# Nanobody substitutions at the interface with a STAS/SEC14 domain-containing protein

Target, a STAS/SEC14 domain-containing protein from Thermodesulfobacteriota: MDNPRIEWIRKEGRRCLQFIFHGKFTETDARTAVEEWRQIIAAAPEEQIILIWNCLEMNDYDQQARTLWQNACKEMKNRIEVIWVITNSILIRMGASVISVFTSLKIKVVGSEKEIRI

Starting nanobody: QVQLVESGGGLVQPGGSLRLSCAASGSTRFVILRGWYRQAPGKQRELVAHITSFGIPDYADSVKGRFTISRDNAKNTVYLQMNSLKPEDTAVYYCNELYAEEENGVITFDVQYESWGQGTQVTVSS

A model of the two together, with the target as the first chain:
């Protein structure tokens, strides 16, 4: 089972790219997922994209995975409008804060999908 | 409001050491990161070192191995130990902090949510 699973969804008339994480996000997971993410972005229109990182079932990550994910965010920064993170985990929230600092991307954290505002 | 006050700057010979301090007062918000930036005359402000609220440091390549960032949470103070100083380290050193905003259950991380100190001059002169 891919981690994360990456899929297009619609919210309030906008296309969003959703990443559904589960369990522990490992370096191997990150390497595979970053390549898929690159291909999806390359195939999409050049407009900026709202990202949703659904982390409700995510409970851990290794530091190499966070670093790879951070680098991918930096690489594709010009294609990202905003990132929504869905989590109730202090650990995941802190990972997002580190990514925001090092990429200068705006990241918004909510406890449930219905709190996202587009 | 949050005030950041730097101290410890001065004049030092090449190879010398200085320790900068950044004390924060009046903060009522969630600090994510504190750091040091520097700006030499005619140059852009550049990152020197960061430290997260969990104590994870990061350094610019130009200072790695010579500078050490640390913190004292009880004093709400961040330090920059600068060893083996070189003339190219001459700059005004600025402390900053990045914080999260929370509104209606939404926590926002944005690098524009920042506070800066007034700066302290470090001069390394042979």
């Amino acid at each position: 089972m891919d981690n994360p699973r990456i899929e297009w969804i619609r919210k309030e008339g906008r296309r969003c790219l959703q990443f559904i994480f589960h369990g522990k996000f490992t370096e191997t997971d990150a390497r595979t997922a970053v390549e898929e993410w690159r291909q999806i972005i390359a195939a999409a229109p050049e407009e900026q994209i709202i990202l949703i990182w659904n982390c409700l079932e995510m409970n851990d990550y290794d530091q190499q995975a966070r670093t790879l994910w951070q680098n991918a965010c930096k690489e594709m920064k010009n294609r990202i409008e905003v990132i929504w993170v869905i989590t109730n985990s202090i650990l995941i929230r802190m990972g997002a804060s580190v990514i925001s600092v090092f990429t200068s991307l705006k990241i918004k954290v909510v406890g449930s999908e219905k709190e996202i505002r587009i | 409001q949050v005030q950041l006050v730097e101290s410890g700057g001065g004049l030092v010979q090449p190879g010398g050491s200085l320790r900068l301090s950044c004390a924060a007062s009046g903060s009522t918000r969630f600090v994510i990161l504190r750091g040091w930036y520097r700006q030499a005359p005619g140059k852009q402000r550049e990152l020197v070192a960061h430290i997260t609220s969990f104590g994870i440091p990061d350094y610019a390549d130009s200072v790695k191995g010579r500078f050490t960032i640390s913190r004292d949470n009880a004093k709400n103070t961040v330090y920059l130990q600068m060893n083996s100083l070189k003339p190219e380290d001459t700059a005004v050193y600025y402390c900053n902090e990045l914080y999260a905003e929370e509104e209606n259950g939404v926590i926002t991380f944005d690098v524009q949510y920042e506070s800066w100190g007034q700066g302290t001059q470090v001069t390394v002169s042979s």

The site comprised a target helix, including R93 to F102, and a neighbouring strand, I107 to V110. The nanobody's CDR3 paired with this strand through backbone hydrogen bonds, while CDR1 and CDR2 met the helix. All structures and effects on binding described here came from computational prediction, not from experiment.

Both chains are numbered sequentially, without an antibody numbering scheme. Substitutions are always in the binder, and target residues are labelled as such. Each mutant was built on and compared with the current lead, initially the starting nanobody.

## The CDR3 strand and the CDR2 flank

D58→R/I107→L ranked higher and became the current lead. In CDR2, R58 grazed target F102, whereas aspartate had lacked a stable partner. In CDR3, L107 kept the backbone hydrogen bond to target V109 but gave up packing against target R93. Arginine can lie favorably against an aromatic ring, although so light a contact did not clearly explain the gain.

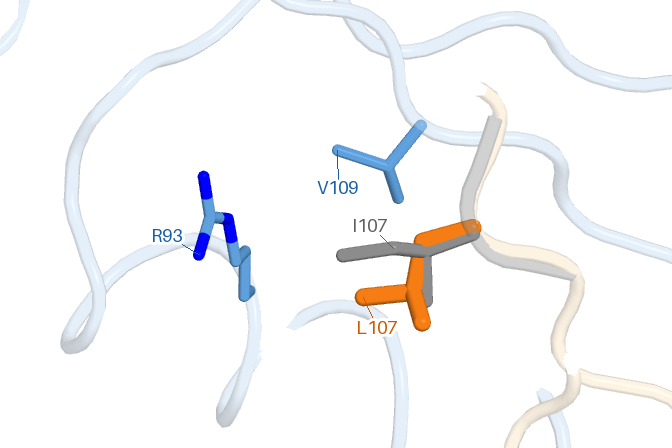
I107→L near target R93 and V109, with the old side chain gray, the new one orange and target residues blue. Dashes in these pictures mark polar contacts in a single prediction; the text follows the consensus of the predictions, so the two can differ.

S53→L/L107→V left predicted affinity about the same and was not retained. L53 gave CDR2 a new contact with target M94, and V107 preserved the bond to target V109. Because that bond uses only backbone atoms, it plausibly tolerated different aliphatic side chains.

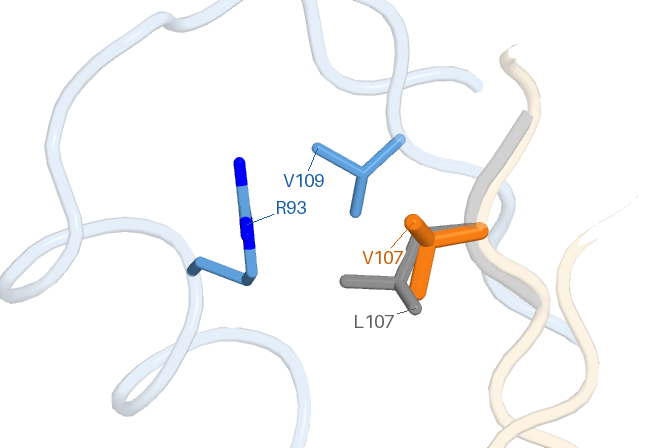
L107→V beside target R93 and V109.

I56→D/F109→Y was predicted to be harmful. Neither residue at CDR2 position 56 made a lasting target contact. Binder F109 had sat between helix and strand, against target R93, A96, S97, I107 and V109. Tyrosine kept the backbone-mediated bonds to target S100 and I107 but lost the packing on target R93, suggesting that its hydroxyl disturbed the fit.

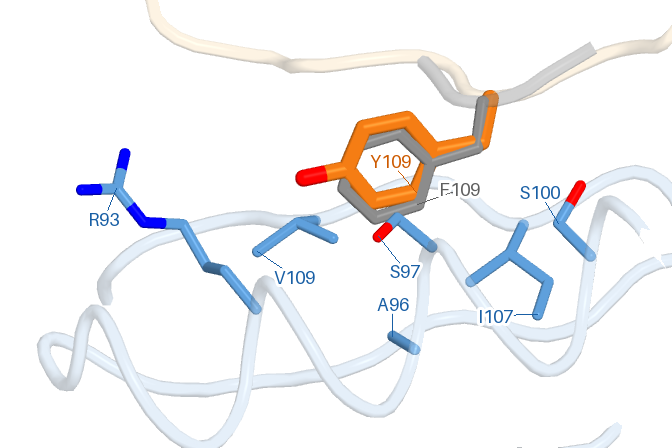
F109→Y among target R93, A96, S97, S100, I107 and V109.

H50→F/F54→L, both in CDR2, ranked lower. H50 had only brushed target F102, whereas F50 lay against target V98, V101 and F102. L54 kept the contact with target M94 and added target I90, and binder L47 reached target F102. These extra hydrophobic contacts did not explain the decline, and the current lead stood.

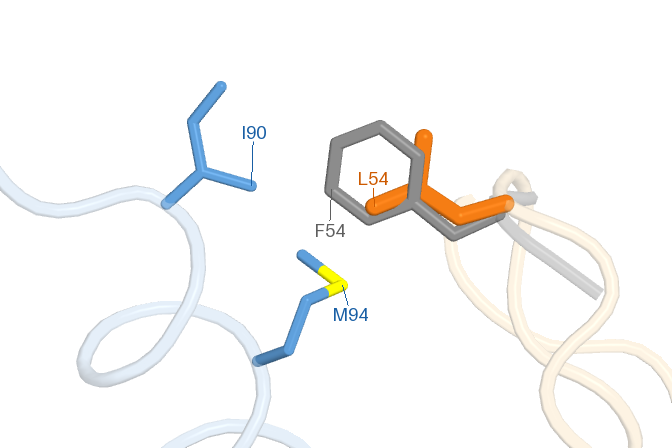
F54→L near target I90 and M94, with the old binder laid onto the new pose.

## The junction of helix and strand

With I32→V/F109→I, predicted affinity fell sharply. The nanobody could no longer be placed reliably, so only the former contacts offered an explanation. I32 in CDR1 had rested on target S97, which binder F109 also touched. Shrinking both side chains, and replacing a flat ring with a β-branched group, probably left this region poorly filled.

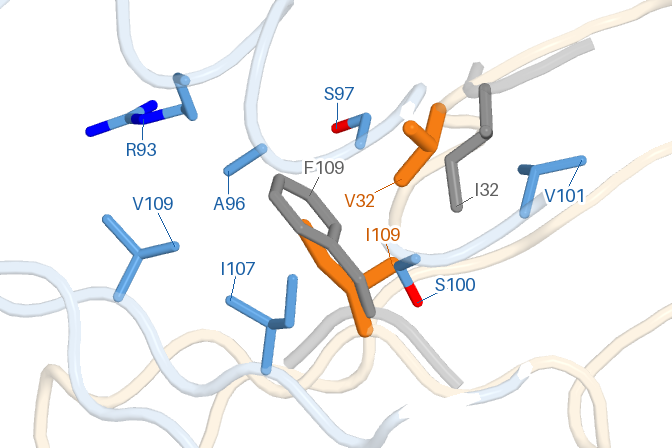
F109→I and I32→V with target R93, A96, S97, V101 and V109.

F109→Y/D110→T ranked far lower and gave no dependable binding geometry. Binder D110 had formed a salt bridge with target K106, just before the strand, which neutral threonine could not reproduce. Losing that charge pair may have compounded the effect of a more polar ring at position 109.

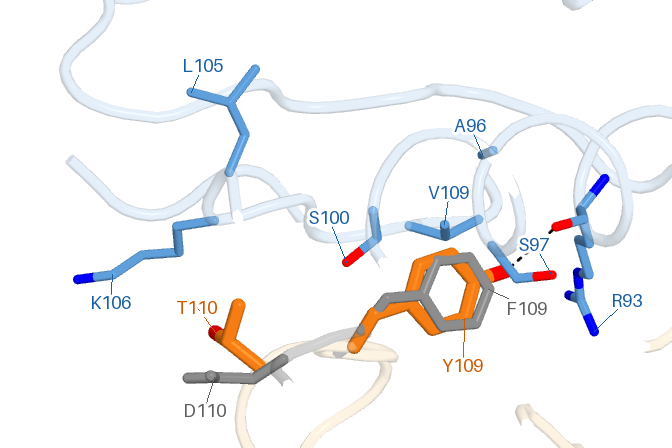
F109→Y and D110→T with target R93, A96, S97, S100 and K106.

F30→I/F109→L was predicted to be very harmful, and the arrangement of the complex became uncertain. F30 in CDR1 had made only glancing contact with target R93, so the deeply engaged F109 seemed the likelier source of the loss. Leucine is hydrophobic but lacks the ring's broad, flat surface. None of these F109 mutants was kept.

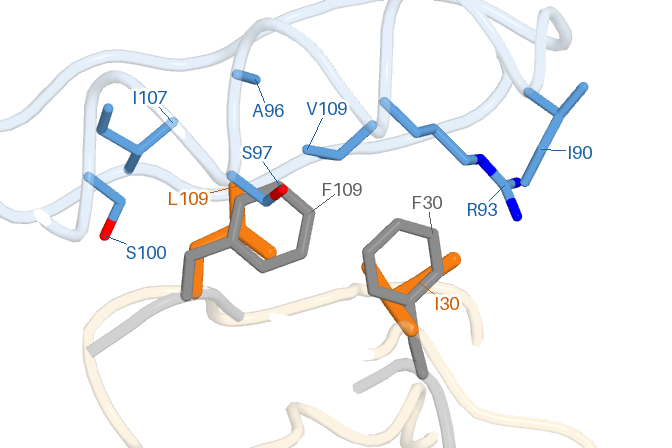
F109→L and F30→I with target I90, R93, A96, S97 and V109.

## The helical face and its margins

I56→D/R58→K raised predicted affinity and became the current lead. Position 56 had no persistent target contact before or after, and K58 lost arginine's light touch on target F102. Direct contacts therefore did not account for the gain. The result did show that D56 was acceptable here, pointing toward tyrosine as the liability in the earlier I56→D/F109→Y mutant.

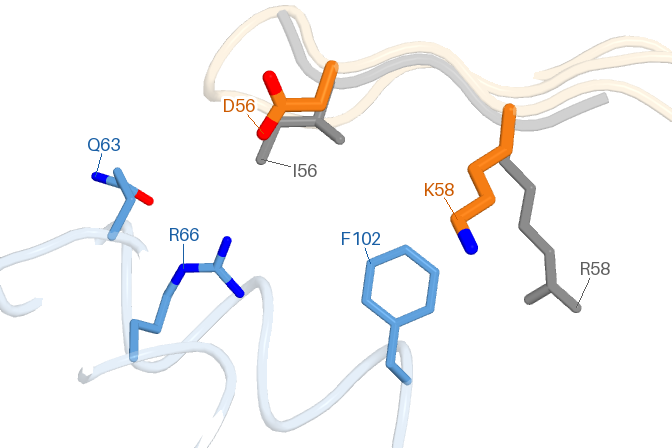
R58→K and I56→D near target Q63, R66 and F102.

F30→L/V111→P ranked lower. In the current lead, F30 lay against target R93, M94 and S97, and leucine held none of these contacts. P111 in CDR3 still touched target S104, but binder F109 lost its packing on target R93 and its bond to target S100, and binder F54 left target G95. Either the smaller CDR1 side chain or proline's backbone constraint could have loosened the fit along the helix.

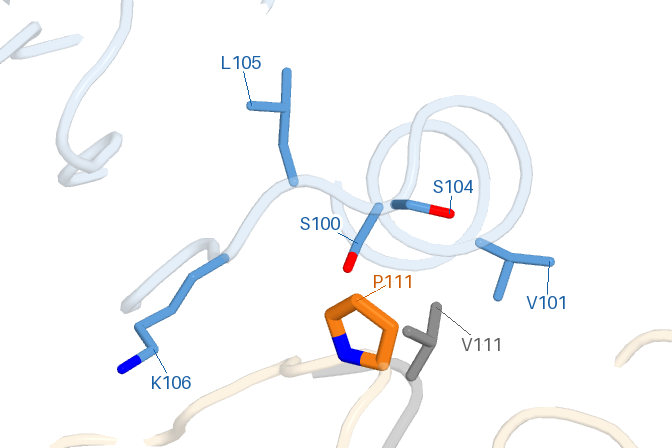
V111→P beside target S100, V101, S104, L105 and K106.

For F54→K/D56→S, predicted affinity dropped steeply, and no reliable placement emerged. F54 had covered target M94, G95 and V98, while D56 had no regular partner. A charged lysine was probably a poor match for this nonpolar stretch of helix, although a contribution from serine could not be excluded.

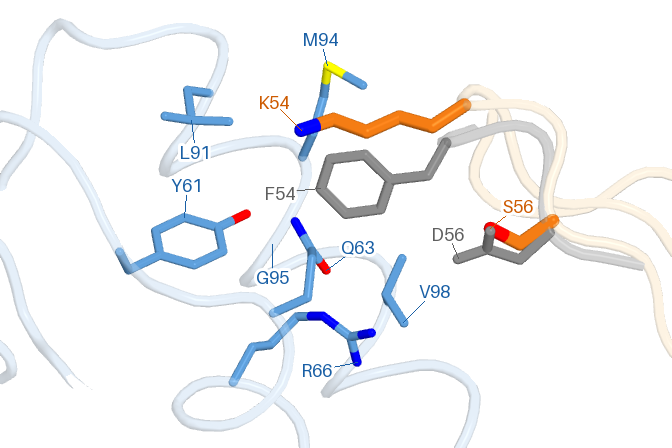
F54→K and D56→S near target R66, M94, G95 and V98, with the mutant laid onto the earlier design's pose.

F30→Y/F109→Y was predicted to be harmful, leaving the current lead unchanged. Y109 kept the phenylalanine's contacts and added a hydrogen bond to the backbone of target R93. Y30, however, withdrew from target M94 and S97 and only skimmed target R93. Binder H50 and F54 also lost contact with target F102 and G95, respectively. The new bond apparently did not compensate for poorer packing on the helix.

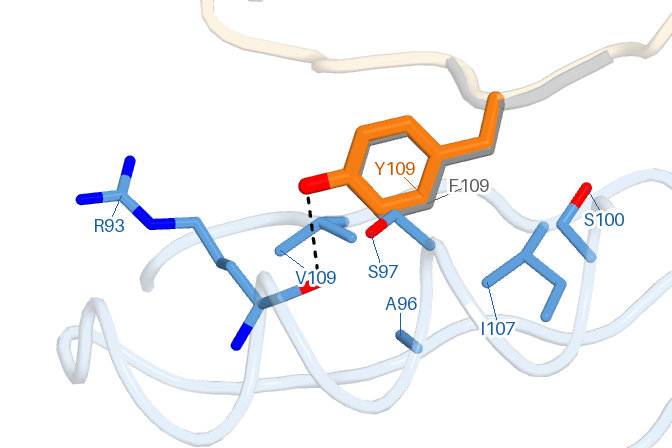
F109→Y with target R93, A96, S97, S100, I107 and V109.

## Along the target strand

V106→Q/D110→S ranked far below the current lead, with no trustworthy model of the complex. Binder V106 had nestled against target W84, K108 and V110, and binder D110 had paired with target K106. A polar glutamine and an uncharged serine likely weakened the hydrophobic anchor at one end of the paired strand and the ionic anchor at the other.

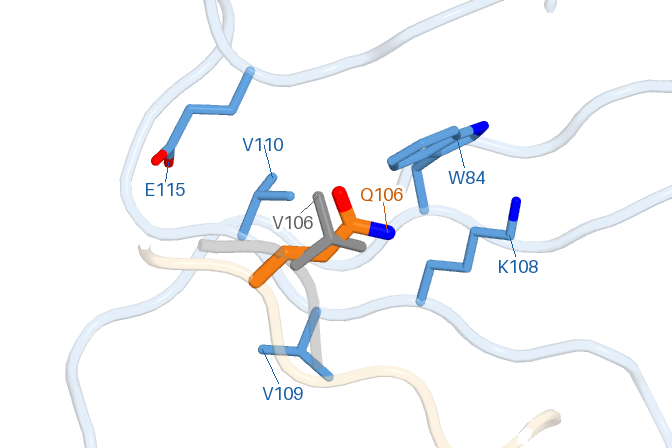
V106→Q near target W84, K108, V109, V110 and E115.

L107→Y/F109→W was predicted to be strongly harmful, and the binding mode was unresolved. In the current lead, L107 bonded to the backbone of target V109 and, like F109, leaned on target R93. Enlarging both side chains on the same face of CDR3 may have crowded the space between helix and strand.

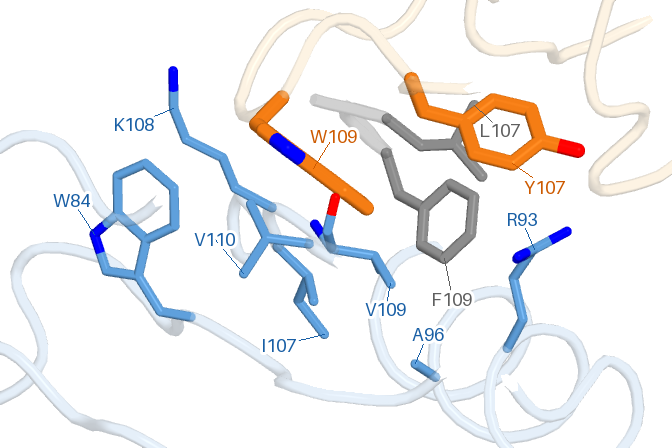
F109→W and L107→Y near target R93, A96, I107 and V109, with the mutant laid onto the earlier design's pose.

L107→F/T108→N caused a large fall in predicted affinity and was likewise not retained. F107 preserved leucine's contacts, while N108 exchanged threonine's packing on target K106 and K108 for a hydrogen bond to the latter. Binder D110 now packed against target K106 but lost the salt bridge, and binder V106 and V111 parted from target W84 and S104, respectively. This disturbance along CDR3 seemed to outweigh a new salt bridge between binder D56 and target R66.

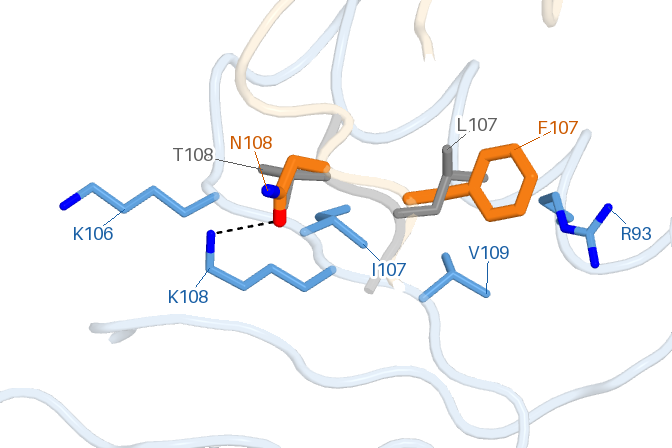
L107→F and T108→N with target R93, K106, K108 and V109.

## The loops around the helix and strand

F54→L/K58→R was predicted to be helpful and became the current lead. L54 kept target M94 and V98 as partners and traded target G95 for R66. The restored R58 lay against target F102, which lysine had not engaged, and binder S53 gained packing on target M94 and a hydrogen bond to target S97. CDR2 appeared to settle more closely on the helix. Since F54→L had ranked lower alongside H50→F, it could not be credited on its own.

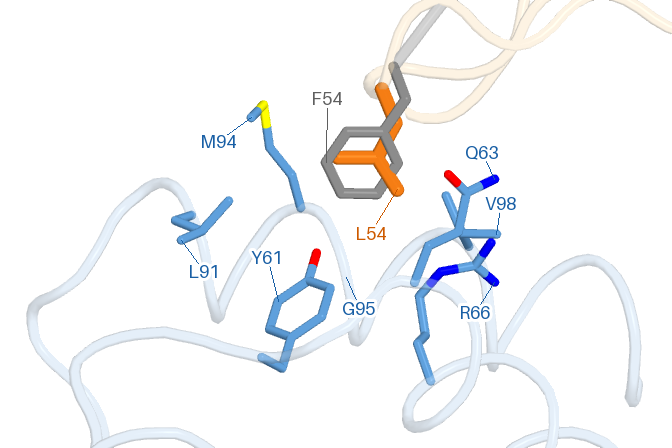
F54→L among target R66, M94, G95 and V98.

S53→F/L54→W ranked lower. F53 lost serine's contacts and found no stable replacement, and W54 retained only target M94. In CDR1, F30 came away from target R93 and S97, and I32 from target V101. Adjacent bulky rings may have held both loops away from the helix.

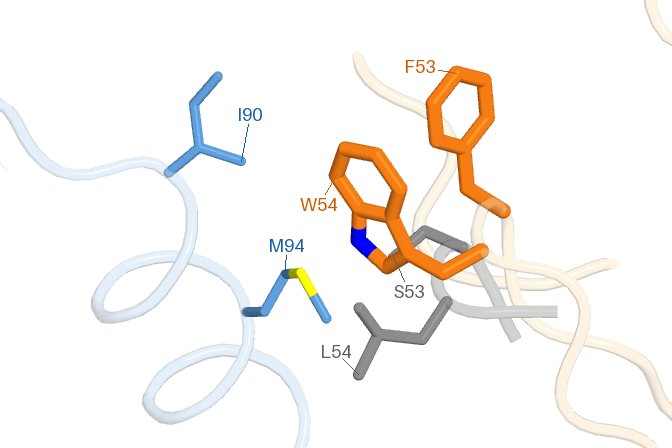
L54→W and S53→F near target I90 and M94, with the old binder laid onto the new pose.

With L33→A/S53→I, predicted affinity rose, and both substitutions were carried forward. A33 in CDR1 packed against target V101, which leucine had scarcely reached. I53 stayed on target M94 without serine's hydrogen bond, and binder D110 gained packing on target K106. Binder F30 lost target M94 and S97, and binder H50 lost target F102. A smaller residue at 33 may have allowed a closer approach, and isoleucine may have suited the methionine, but the effects were not separated.

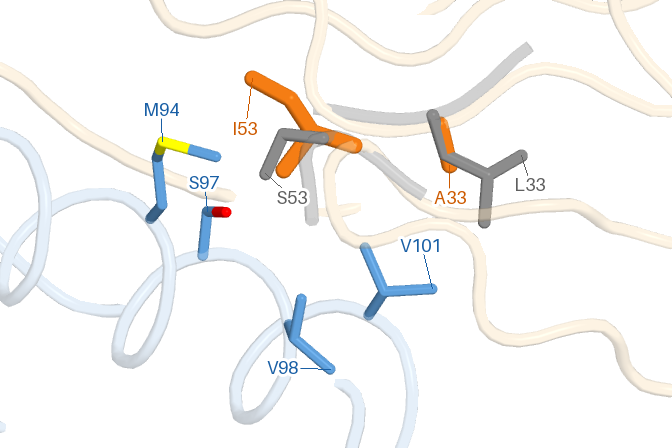
S53→I and L33→A with target M94, S97, V98 and V101.

G105→A/F109→M ranked far lower. G105 in CDR3 had lightly touched target V109 and V110, whereas alanine met target E115. M109 kept the backbone-mediated bonds but no longer packed against target I107. Binder F30 and L107 gained packing on target M94 and V109, respectively, yet binder A33 and L98 left target V101, and binder T108 left target K106. Loss of either the ring or glycine's flexibility may have shifted CDR3.

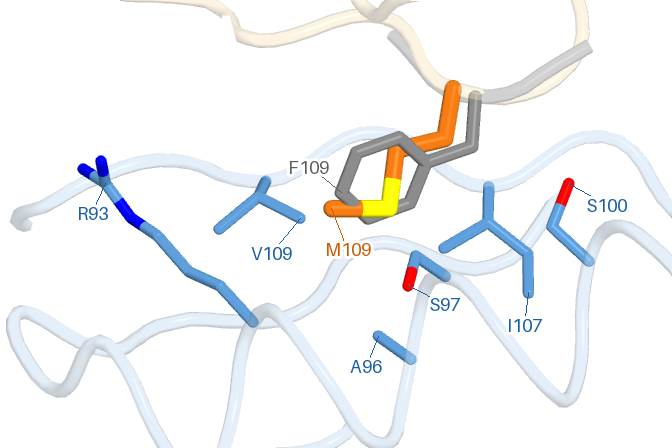
F109→M among target R93, A96, S97, S100, I107 and V109.

## The whole interface

The best design overall was the lead established by L33→A/S53→I. It ranked far higher than the starting nanobody and differed from it by L33→A/S53→I/F54→L/I56→D/D58→R/I107→L.

Final nanobody: QVQLVESGGGLVQPGGSLRLSCAASGSTRFVIARGWYRQAPGKQRELVAHITILGDPRYADSVKGRFTISRDNAKNTVYLQMNSLKPEDTAVYYCNELYAEEENGVLTFDVQYESWGQGTQVTVSS

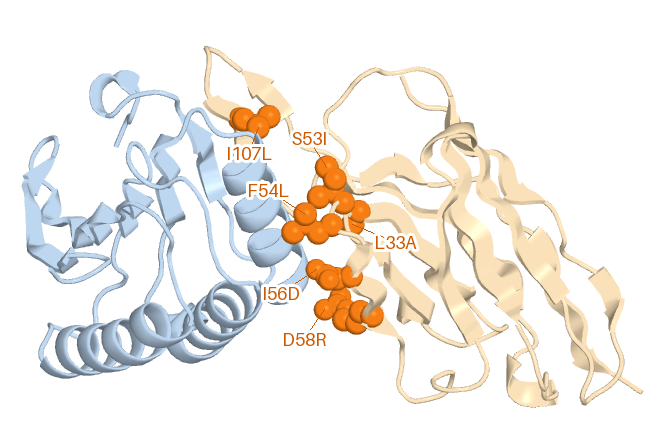
The final complex, with the target pale blue, the binder pale orange and side chains that differ from the start as orange spheres.

The predictions favored a CDR3 that paired with the target strand through the backbone of binder positions 107 and 109. Phenylalanine at 109 bridged helix and strand, and every mutant replacing it ranked lower, though each also carried another substitution. Around it, the preferred binder residues were valine at 106 against target W84 and V110, an aliphatic residue at 107, threonine at 108 against the target lysines, and aspartate at 110 for the salt bridge to target K106.

On the helix, the predictions favored nonpolar side chains of modest size: binder I32, A33 and L98 against target V101, and binder I53 and L54 over the patch formed by target M94 and V98. Charge was accommodated at the rim, where binder D56 paired with target R66 and binder R58 lay on target F102 in the final model.

The predictions argued against paired bulky rings at binder positions 53 and 54 or 107 and 109, lysine on the nonpolar patch, and combinations that removed the charge at 110 or the phenylalanine at 30. Added contacts alone did not ensure a higher rank. The favored designs adjusted the fit on the helix while preserving the CDR3 pairing and its anchors.